A site built from strands and loops poses an awkward chemical problem. Its hydrophobic side chains lie among charged residues and polar backbone groups, so a binder must cover the greasy parts while offering new partners to any polar group it takes out of water. Here the site belongs to a phage head-tail joining protein from Alphaproteobacteria, and the binder is a 71-residue minibinder.

Target sequence: MKRPVLNRKLSLEEPVRTPDGAGGFTQSWQVLGEHWAQVKPGSGRERAAGFATVSSIAFRITVRAAPDGAPSRPKPDQRFRDGSRIFRILAVTEADAGAQFLTCFAQEEVSA

Starting binder: RPPVILLFYPDGDPRAVRRYARRHGVEGNSIIVPPKNDEAREIVIAYYRELYGEVRPIDLTAADLAPYENQ

A model of the two together, with the target as the first chain:
Amino acid sequence: MKRPVLNRKLSLEEPVRTPDGAGGFTQSWQVLGEHWAQVKPGSGRERAAGFATVSSIAFRITVRAAPDGAPSRPKPDQRFRDGSRIFRILAVTEADAGAQFLTCFAQEEVSA
Amino acid sequence: RPPVILLFYPDGDPRAVRRYARRHGVEGNSIIVPPKNDEAREIVIAYYRELYGEVRPIDLTAADLAPYENQ
């Protein structure tokens, strides 16, 4: 596996539900940390597997692996933010030997 | 060249999966992947097949990992 070039700074966020004082909830996003990342668009084969839609775009986001159990270690259902661009995390993979990097398979949310 | 092993496992501690890979002699040729859903699984497989040519997905169960937990 080629060594990634981590040249984009992204914020990792998780969803948080907060009571609204009226018996309901609002959802917000809490920053867990910032990561230097490599962001690559997904291939045609990834899109053919049903990943990409008109409203979302497949991406692979590579970061250094935070320790197991660390709050800043990316997980599915979290998201990366680059300014106004949002990337929802669908899967996170790691090589078992050395585990120096994680590959996050993500969808960018794009306004229809 | 042997195929790269994709170790899909249920929610849990990836350290048990790493111990499984070591015990079964695939540590240097495996990638640990917790699946989120079937669509995400297929996207991961497609990416690694393109990258390495031949991949072999293995879906580990809780029973497969039980001997390696709490070590």

None of these binders has been made or assayed, and all structures and effects on binding are computed.

At the start, the binder's second helix rests on target residues including Leu90, Thr93 and Phe105, while its Arg18 and Lys36 form salt bridges. Each mutant is made from, and compared with, the working design, meaning the best design so far.

## Mutant 1

What does Glu27Asp, which shortens an acidic side chain in a binder loop, do?

Prediction: The change is predicted to weaken binding greatly. Glu27 only grazes target Ala97, yet with aspartate the binder cannot be placed reliably on the target. That slight contact does not explain so large an effect.

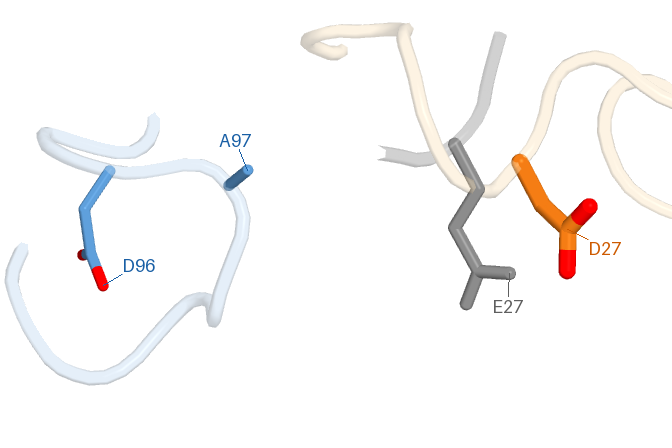
Glu27Asp near target Asp96 and Ala97, with the old side chain gray, the new one orange and target residues blue. Only one of the repeated predictions is pictured each time, with dashes for its possible hydrogen bonds; the text follows the consensus of the predictions, so the two can differ.

## Mutant 2

How does Ile32Pro fare in the binder's second strand?

Prediction: Binding is predicted to weaken. Ile32 lightly touches target Val92 and Thr93, and the mutant has no dependable bound arrangement. Proline lacks a backbone NH and restricts the chain, so it may disturb the strand.

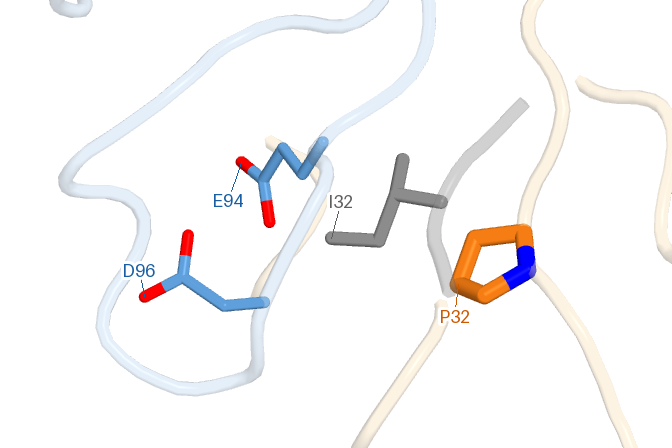
Ile32Pro with target Glu94 and Asp96.

## Mutant 3

What happens with Val26Leu + Pro35Ala + Glu42Arg, in a loop, the second strand and the second helix respectively?

Prediction: Together they are predicted to strengthen binding. Position 26 has no lasting target contact before or after. Ala35 brushes target Pro76, Leu90 and Ala91, and Arg42 hydrogen bonds to the backbone of target Ala49, which glutamate hardly reached.

Binder Ile31 also settles against target Thr93, while binder Pro34 meets target Pro76 and gains a backbone hydrogen bond with target Val92. The strand may fit better, but no single change can take the credit. All three enter the working design.

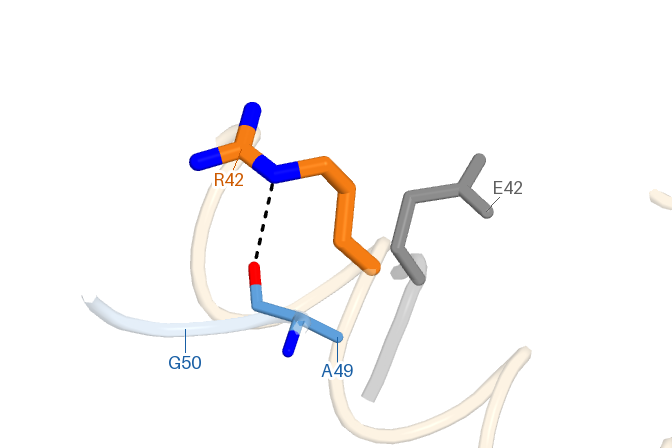
Glu42Arg beside target Ala49 and Gly50.

## Mutant 4

What follows from Glu39Leu, which trades charge for hydrocarbon in the second helix?

Prediction: Leucine is predicted to weaken binding. It keeps glutamate's contact with target Gly50 and adds target Leu90, but gives up a hydrogen bond to target Gln107. The polar interaction seems worth more than the added packing.

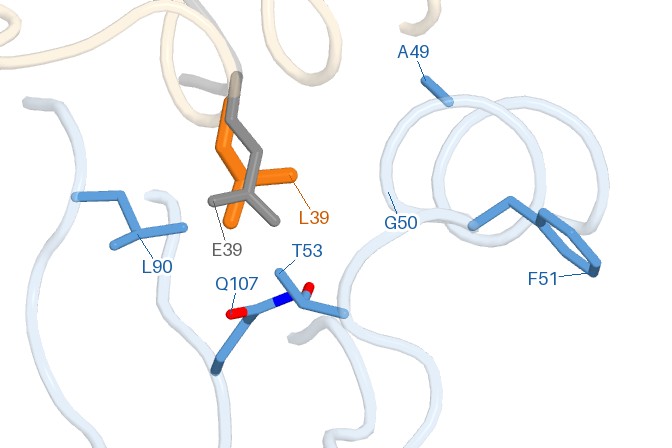
Glu39Leu among target Gly50, Phe51, Leu90 and Gln107.

## Mutant 5

How does the same helix respond to a larger side chain, Val44Trp?

Prediction: Much weaker binding is predicted. Val44 nestles against target Thr93 and Phe105, whereas tryptophan leaves the binder's placement uncertain. Its double ring is probably too big for the space.

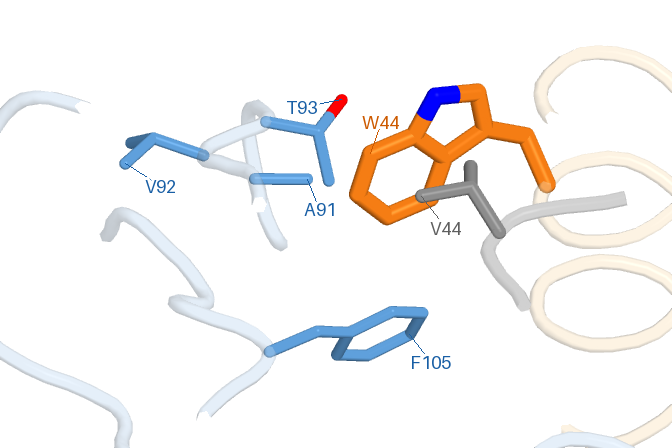
Val44Trp with target Ala91, Val92, Thr93 and Phe105.

## Mutant 6

What is the effect of Lys36Pro, in the loop leading to that helix?

Prediction: This change is predicted to weaken binding. Lysine's salt bridge with target Asp77 gives way to a contact with target Pro76. Binder Pro34 also loses its backbone bond to target Val92, and binder Ala40 leaves target Leu90, so both charge and loop shape may matter.

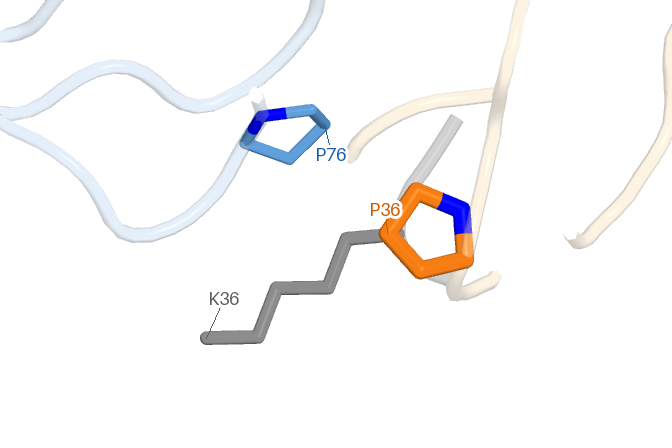
Lys36Pro near target Pro76, with the old binder laid onto the new pose.

## Mutant 7

What does Tyr48Asn, swapping a ring for a small amide in the second helix, do?

Prediction: It is predicted to weaken binding sharply. Tyr48 hydrogen bonds to target Thr93 and lies against both that residue and target Phe105, while asparagine scarcely reaches the threonine. Binder Ile43 and Tyr47 gain contacts, but binder Ile31, Val33 and Glu50 lose theirs. Polarity apparently cannot replace the ring's reach and surface.

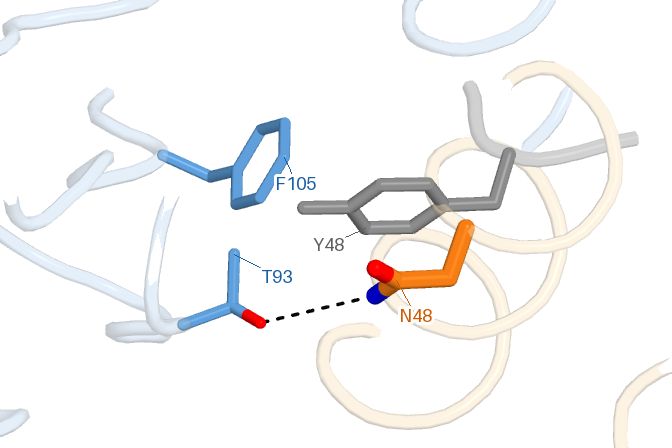
Tyr48Asn facing target Thr93 and Phe105.

## Mutant 8

How does Ser30Val, which puts a branched residue in the second strand, turn out?

Prediction: Valine is predicted to weaken binding. Serine skims target Ala95, and valine skims both Ala95 and Asp96. These contacts explain little, although losing a hydroxyl beside an acid could be costly.

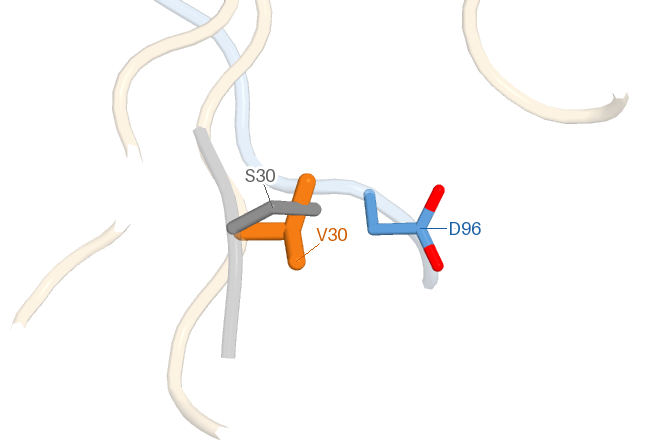
Ser30Val beside target Asp96.

## Mutant 9

What about Val33Met, further along that strand?

Prediction: Binding is predicted to weaken greatly. Val33 sits on target Thr93, but methionine only brushes target Val92. Binder Ile31 comes off Thr93 too, and binder Pro34 loses its packing and backbone bond with Val92. A compact, branched side chain may keep this whole stretch seated.

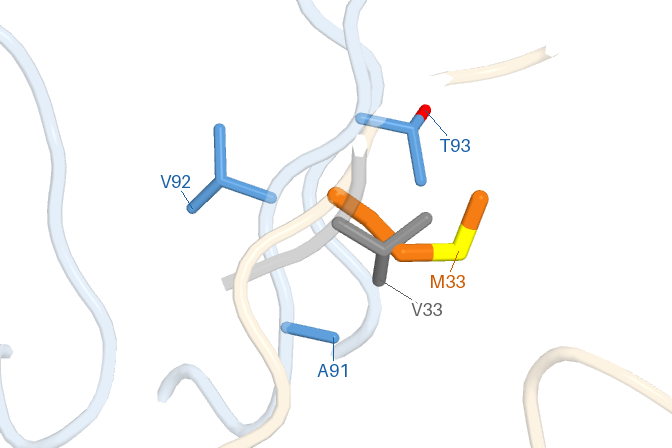
Val33Met with target Ala91, Val92 and Thr93.

## Mutant 10

What happens when Arg42Gln removes a positive charge from the second helix?

Prediction: Binding is predicted to stay about the same. The hydrogen bond to the backbone of target Ala49 fades to a light touch, which suggests that it contributes little and that the gain in Mutant 3 does not require arginine. The working design keeps Arg42.

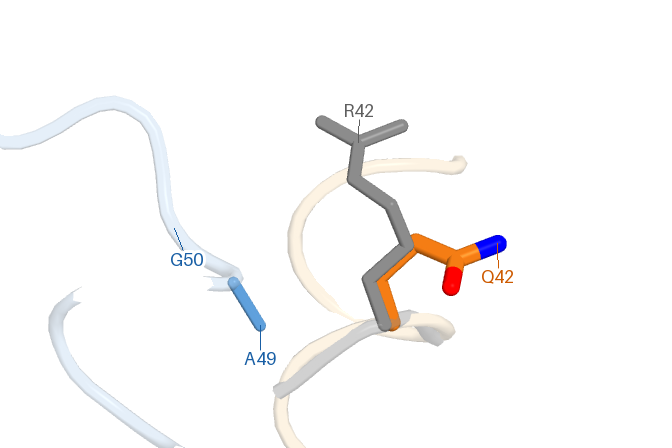
Arg42Gln beside target Ala49 and Gly50.

## Mutant 11

What comes of Tyr47Phe, which removes a hydroxyl from the second helix?

Prediction: The change is predicted to weaken binding severely. Phenylalanine still lies against target Arg60 and Phe105 but loses tyrosine's contact with target Glu46, and binder Ile31 slips off target Thr93. The hydroxyl appears important, perhaps because it suits those charged neighbours.

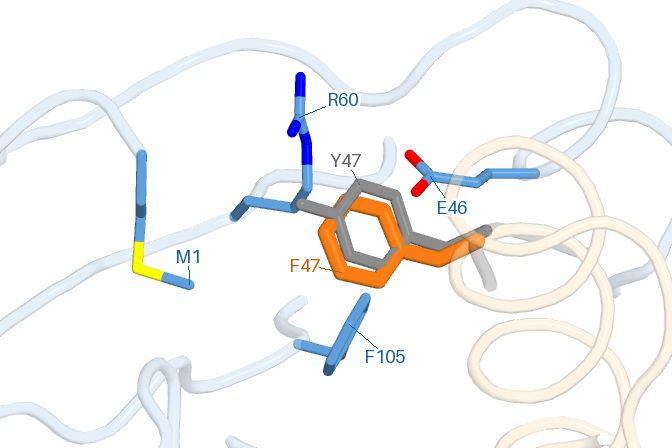
Tyr47Phe among target Met1, Glu46, Arg60 and Phe105.

## Mutant 12

How does Lys36Met + Val44Met + Glu50Tyr, spanning the second helix and its preceding loop, fare?

Prediction: The combination is predicted to weaken binding greatly. In the working design, Lys36 pairs with target Asp77, Val44 contacts target Thr93 and Phe105, and Glu50 hydrogen bonds to target Ser43. The mutant yields no trustworthy complex, and the blame cannot be divided among its changes.

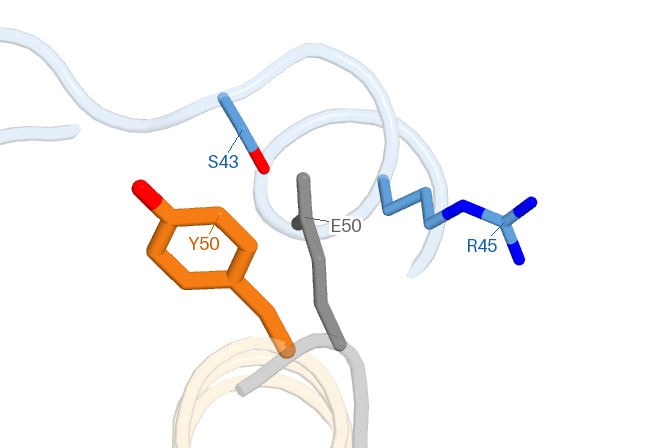
Glu50Tyr near target Ser43 and Arg45, with the mutant laid onto the earlier design's pose.

## Mutant 13

What does Ile31Pro do to the second strand?

Prediction: Weaker binding is predicted. Isoleucine rests on target Thr93, which proline hardly meets. Binder Val33 also leaves that threonine, and hydrogen bonds vanish between binder Pro34 and target Val92 and between binder Glu50 and target Ser43. As at position 32, proline may distort the strand.

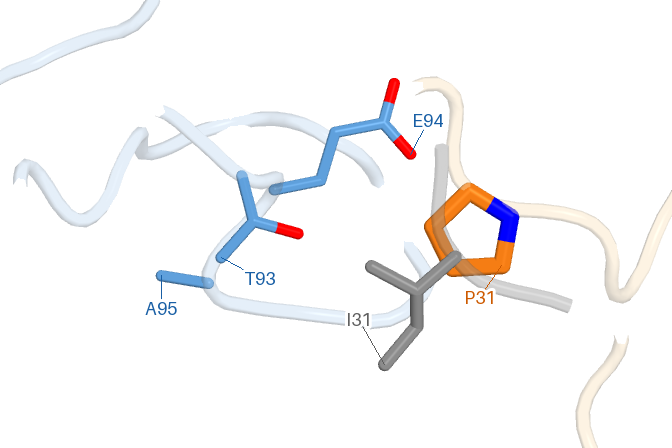
Ile31Pro with target Thr93, Glu94 and Ala95.

## Mutant 14

What results from Ala40Leu, which adds hydrophobic surface to the second helix?

Prediction: It is predicted to weaken binding. Leucine keeps alanine's contact with target Leu90 and adds target Ala91. However, binder Ile31 parts from target Thr93, binder Pro34 parts from target Pro76 and Val92, and binder Glu50 approaches the like-charged target Glu46. The extra bulk plausibly shifts the binder.

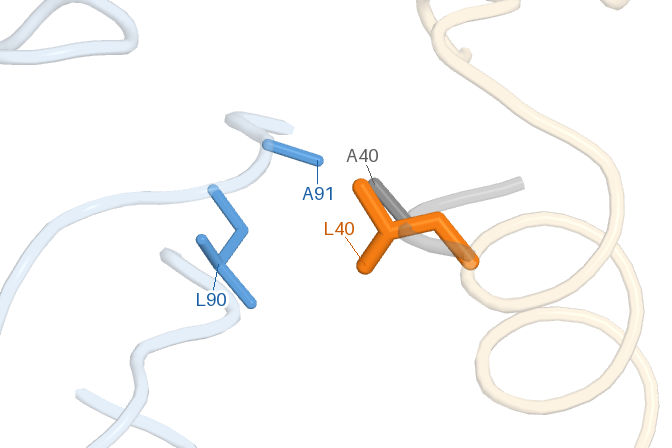
Ala40Leu against target Leu90 and Ala91.

## Mutant 15

What is the outcome of Arg18Pro + Ala35Leu + Glu50Asp, in the first helix, second strand and second helix?

Prediction: The set is predicted to weaken binding. Pro18 forfeits arginine's salt bridges with target Asp68 and Glu94, Leu35 makes no lasting contact, and binder Pro34 separates from target Val92. Asp50 trades a hydrogen bond with target Ser43 for a salt bridge with target Arg45. Losing Arg18 is a plausible cause, though it is not tested alone.

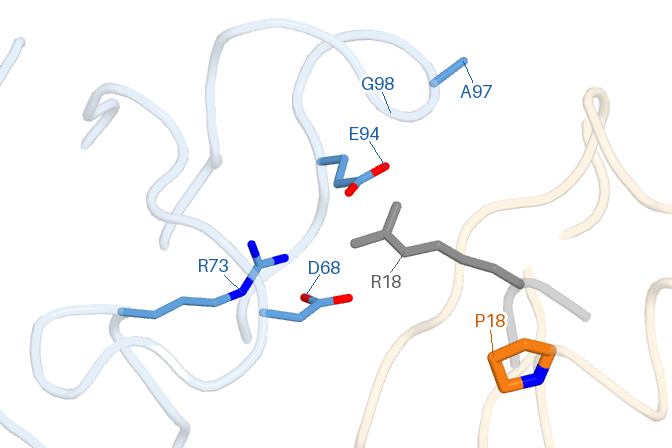
Arg18Pro among target Asp68, Arg73 and Glu94.

## Mutant 16

How does Ile31Thr, which places a hydroxyl on the second strand, compare?

Prediction: Threonine is predicted to strengthen binding. Packing against target Thr93 is replaced by hydrogen bonds to target Thr93 and Glu94, although binder Val33 loses its contact with the former. Unlike proline, threonine keeps isoleucine's branching and backbone NH, so it probably preserves the strand while adding polar partners. Thr31 joins the working design.

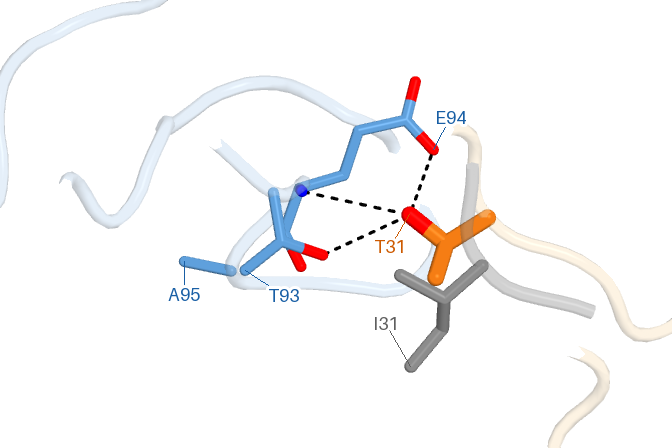
Ile31Thr with target Thr93, Glu94 and Ala95.

## Mutant 17

What happens with Pro34Arg in the same strand?

Prediction: Binding is predicted to strengthen. Arginine keeps the contact with target Pro76 and the backbone bond with target Val92, though not the packing on that valine. Binder Arg18 and Ala21 gain contacts with target Asp96, as does binder Glu27 with target Ala97. Meanwhile binder Pro14 leaves target Asp68, Thr31 loses its bond to target Glu94, and Tyr48 stops packing against target Thr93.

Arg34 forms no salt bridge, so the benefit may come from freeing the backbone to settle differently. The change is kept.

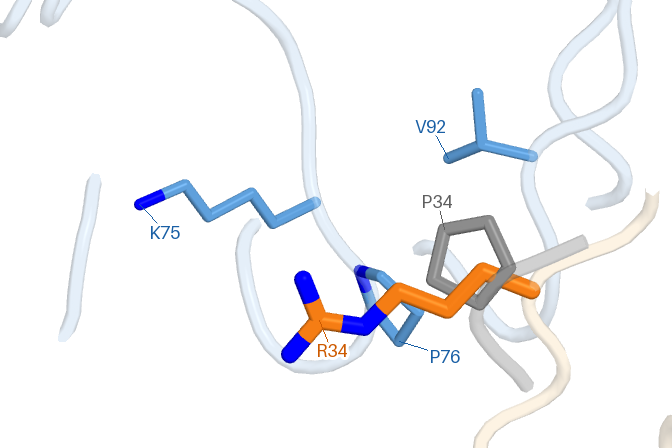
Pro34Arg near target Lys75, Pro76 and Val92.

## What this target wants

The best design overall carries Val26Leu + Ile31Thr + Pro34Arg + Pro35Ala + Glu42Arg. It is predicted to bind far more strongly than the start, and its interface is modelled with confidence.

Final binder: RPPVILLFYPDGDPRAVRRYARRHGLEGNSTIVRAKNDEARRIVIAYYRELYGEVRPIDLTAADLAPYENQ

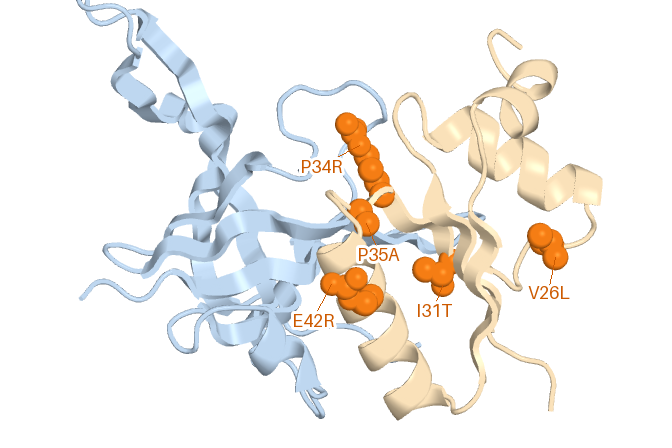
The final complex, with the target pale blue, the binder pale orange and side chains that differ from the start as orange spheres.

The predictions favor a binder that pairs with the target backbone to backbone. In the final model, binder Ser30, Ile32, Arg34 and Lys36 bond this way to target Asp96, Glu94, Val92 and Leu90 respectively. Along this stretch, they prefer serine to valine at 30, threonine to isoleucine at 31, valine to methionine at 33 and arginine to proline at 34.

On the binder's second helix, they favor small Ala40 against target Leu90, compact Val44 against target Thr93 and Phe105, and tyrosines at 47 and 48 around that same phenylalanine, with Tyr47 hydrogen bonding to target Arg60. Glutamate is preferred to leucine at 39, while position 42 accepts arginine or glutamine. Positive side chains appear to suit the target's acids: binder Lys36 for Asp77 and, less certainly, binder Arg18 for Asp68 and Glu94.

The predictions argue against proline at binder positions 31, 32 and 36, extra bulk at 40 and 44, trimming either tyrosine, and shortening Glu27. An added local contact is a poor trade when it comes with an unseated strand.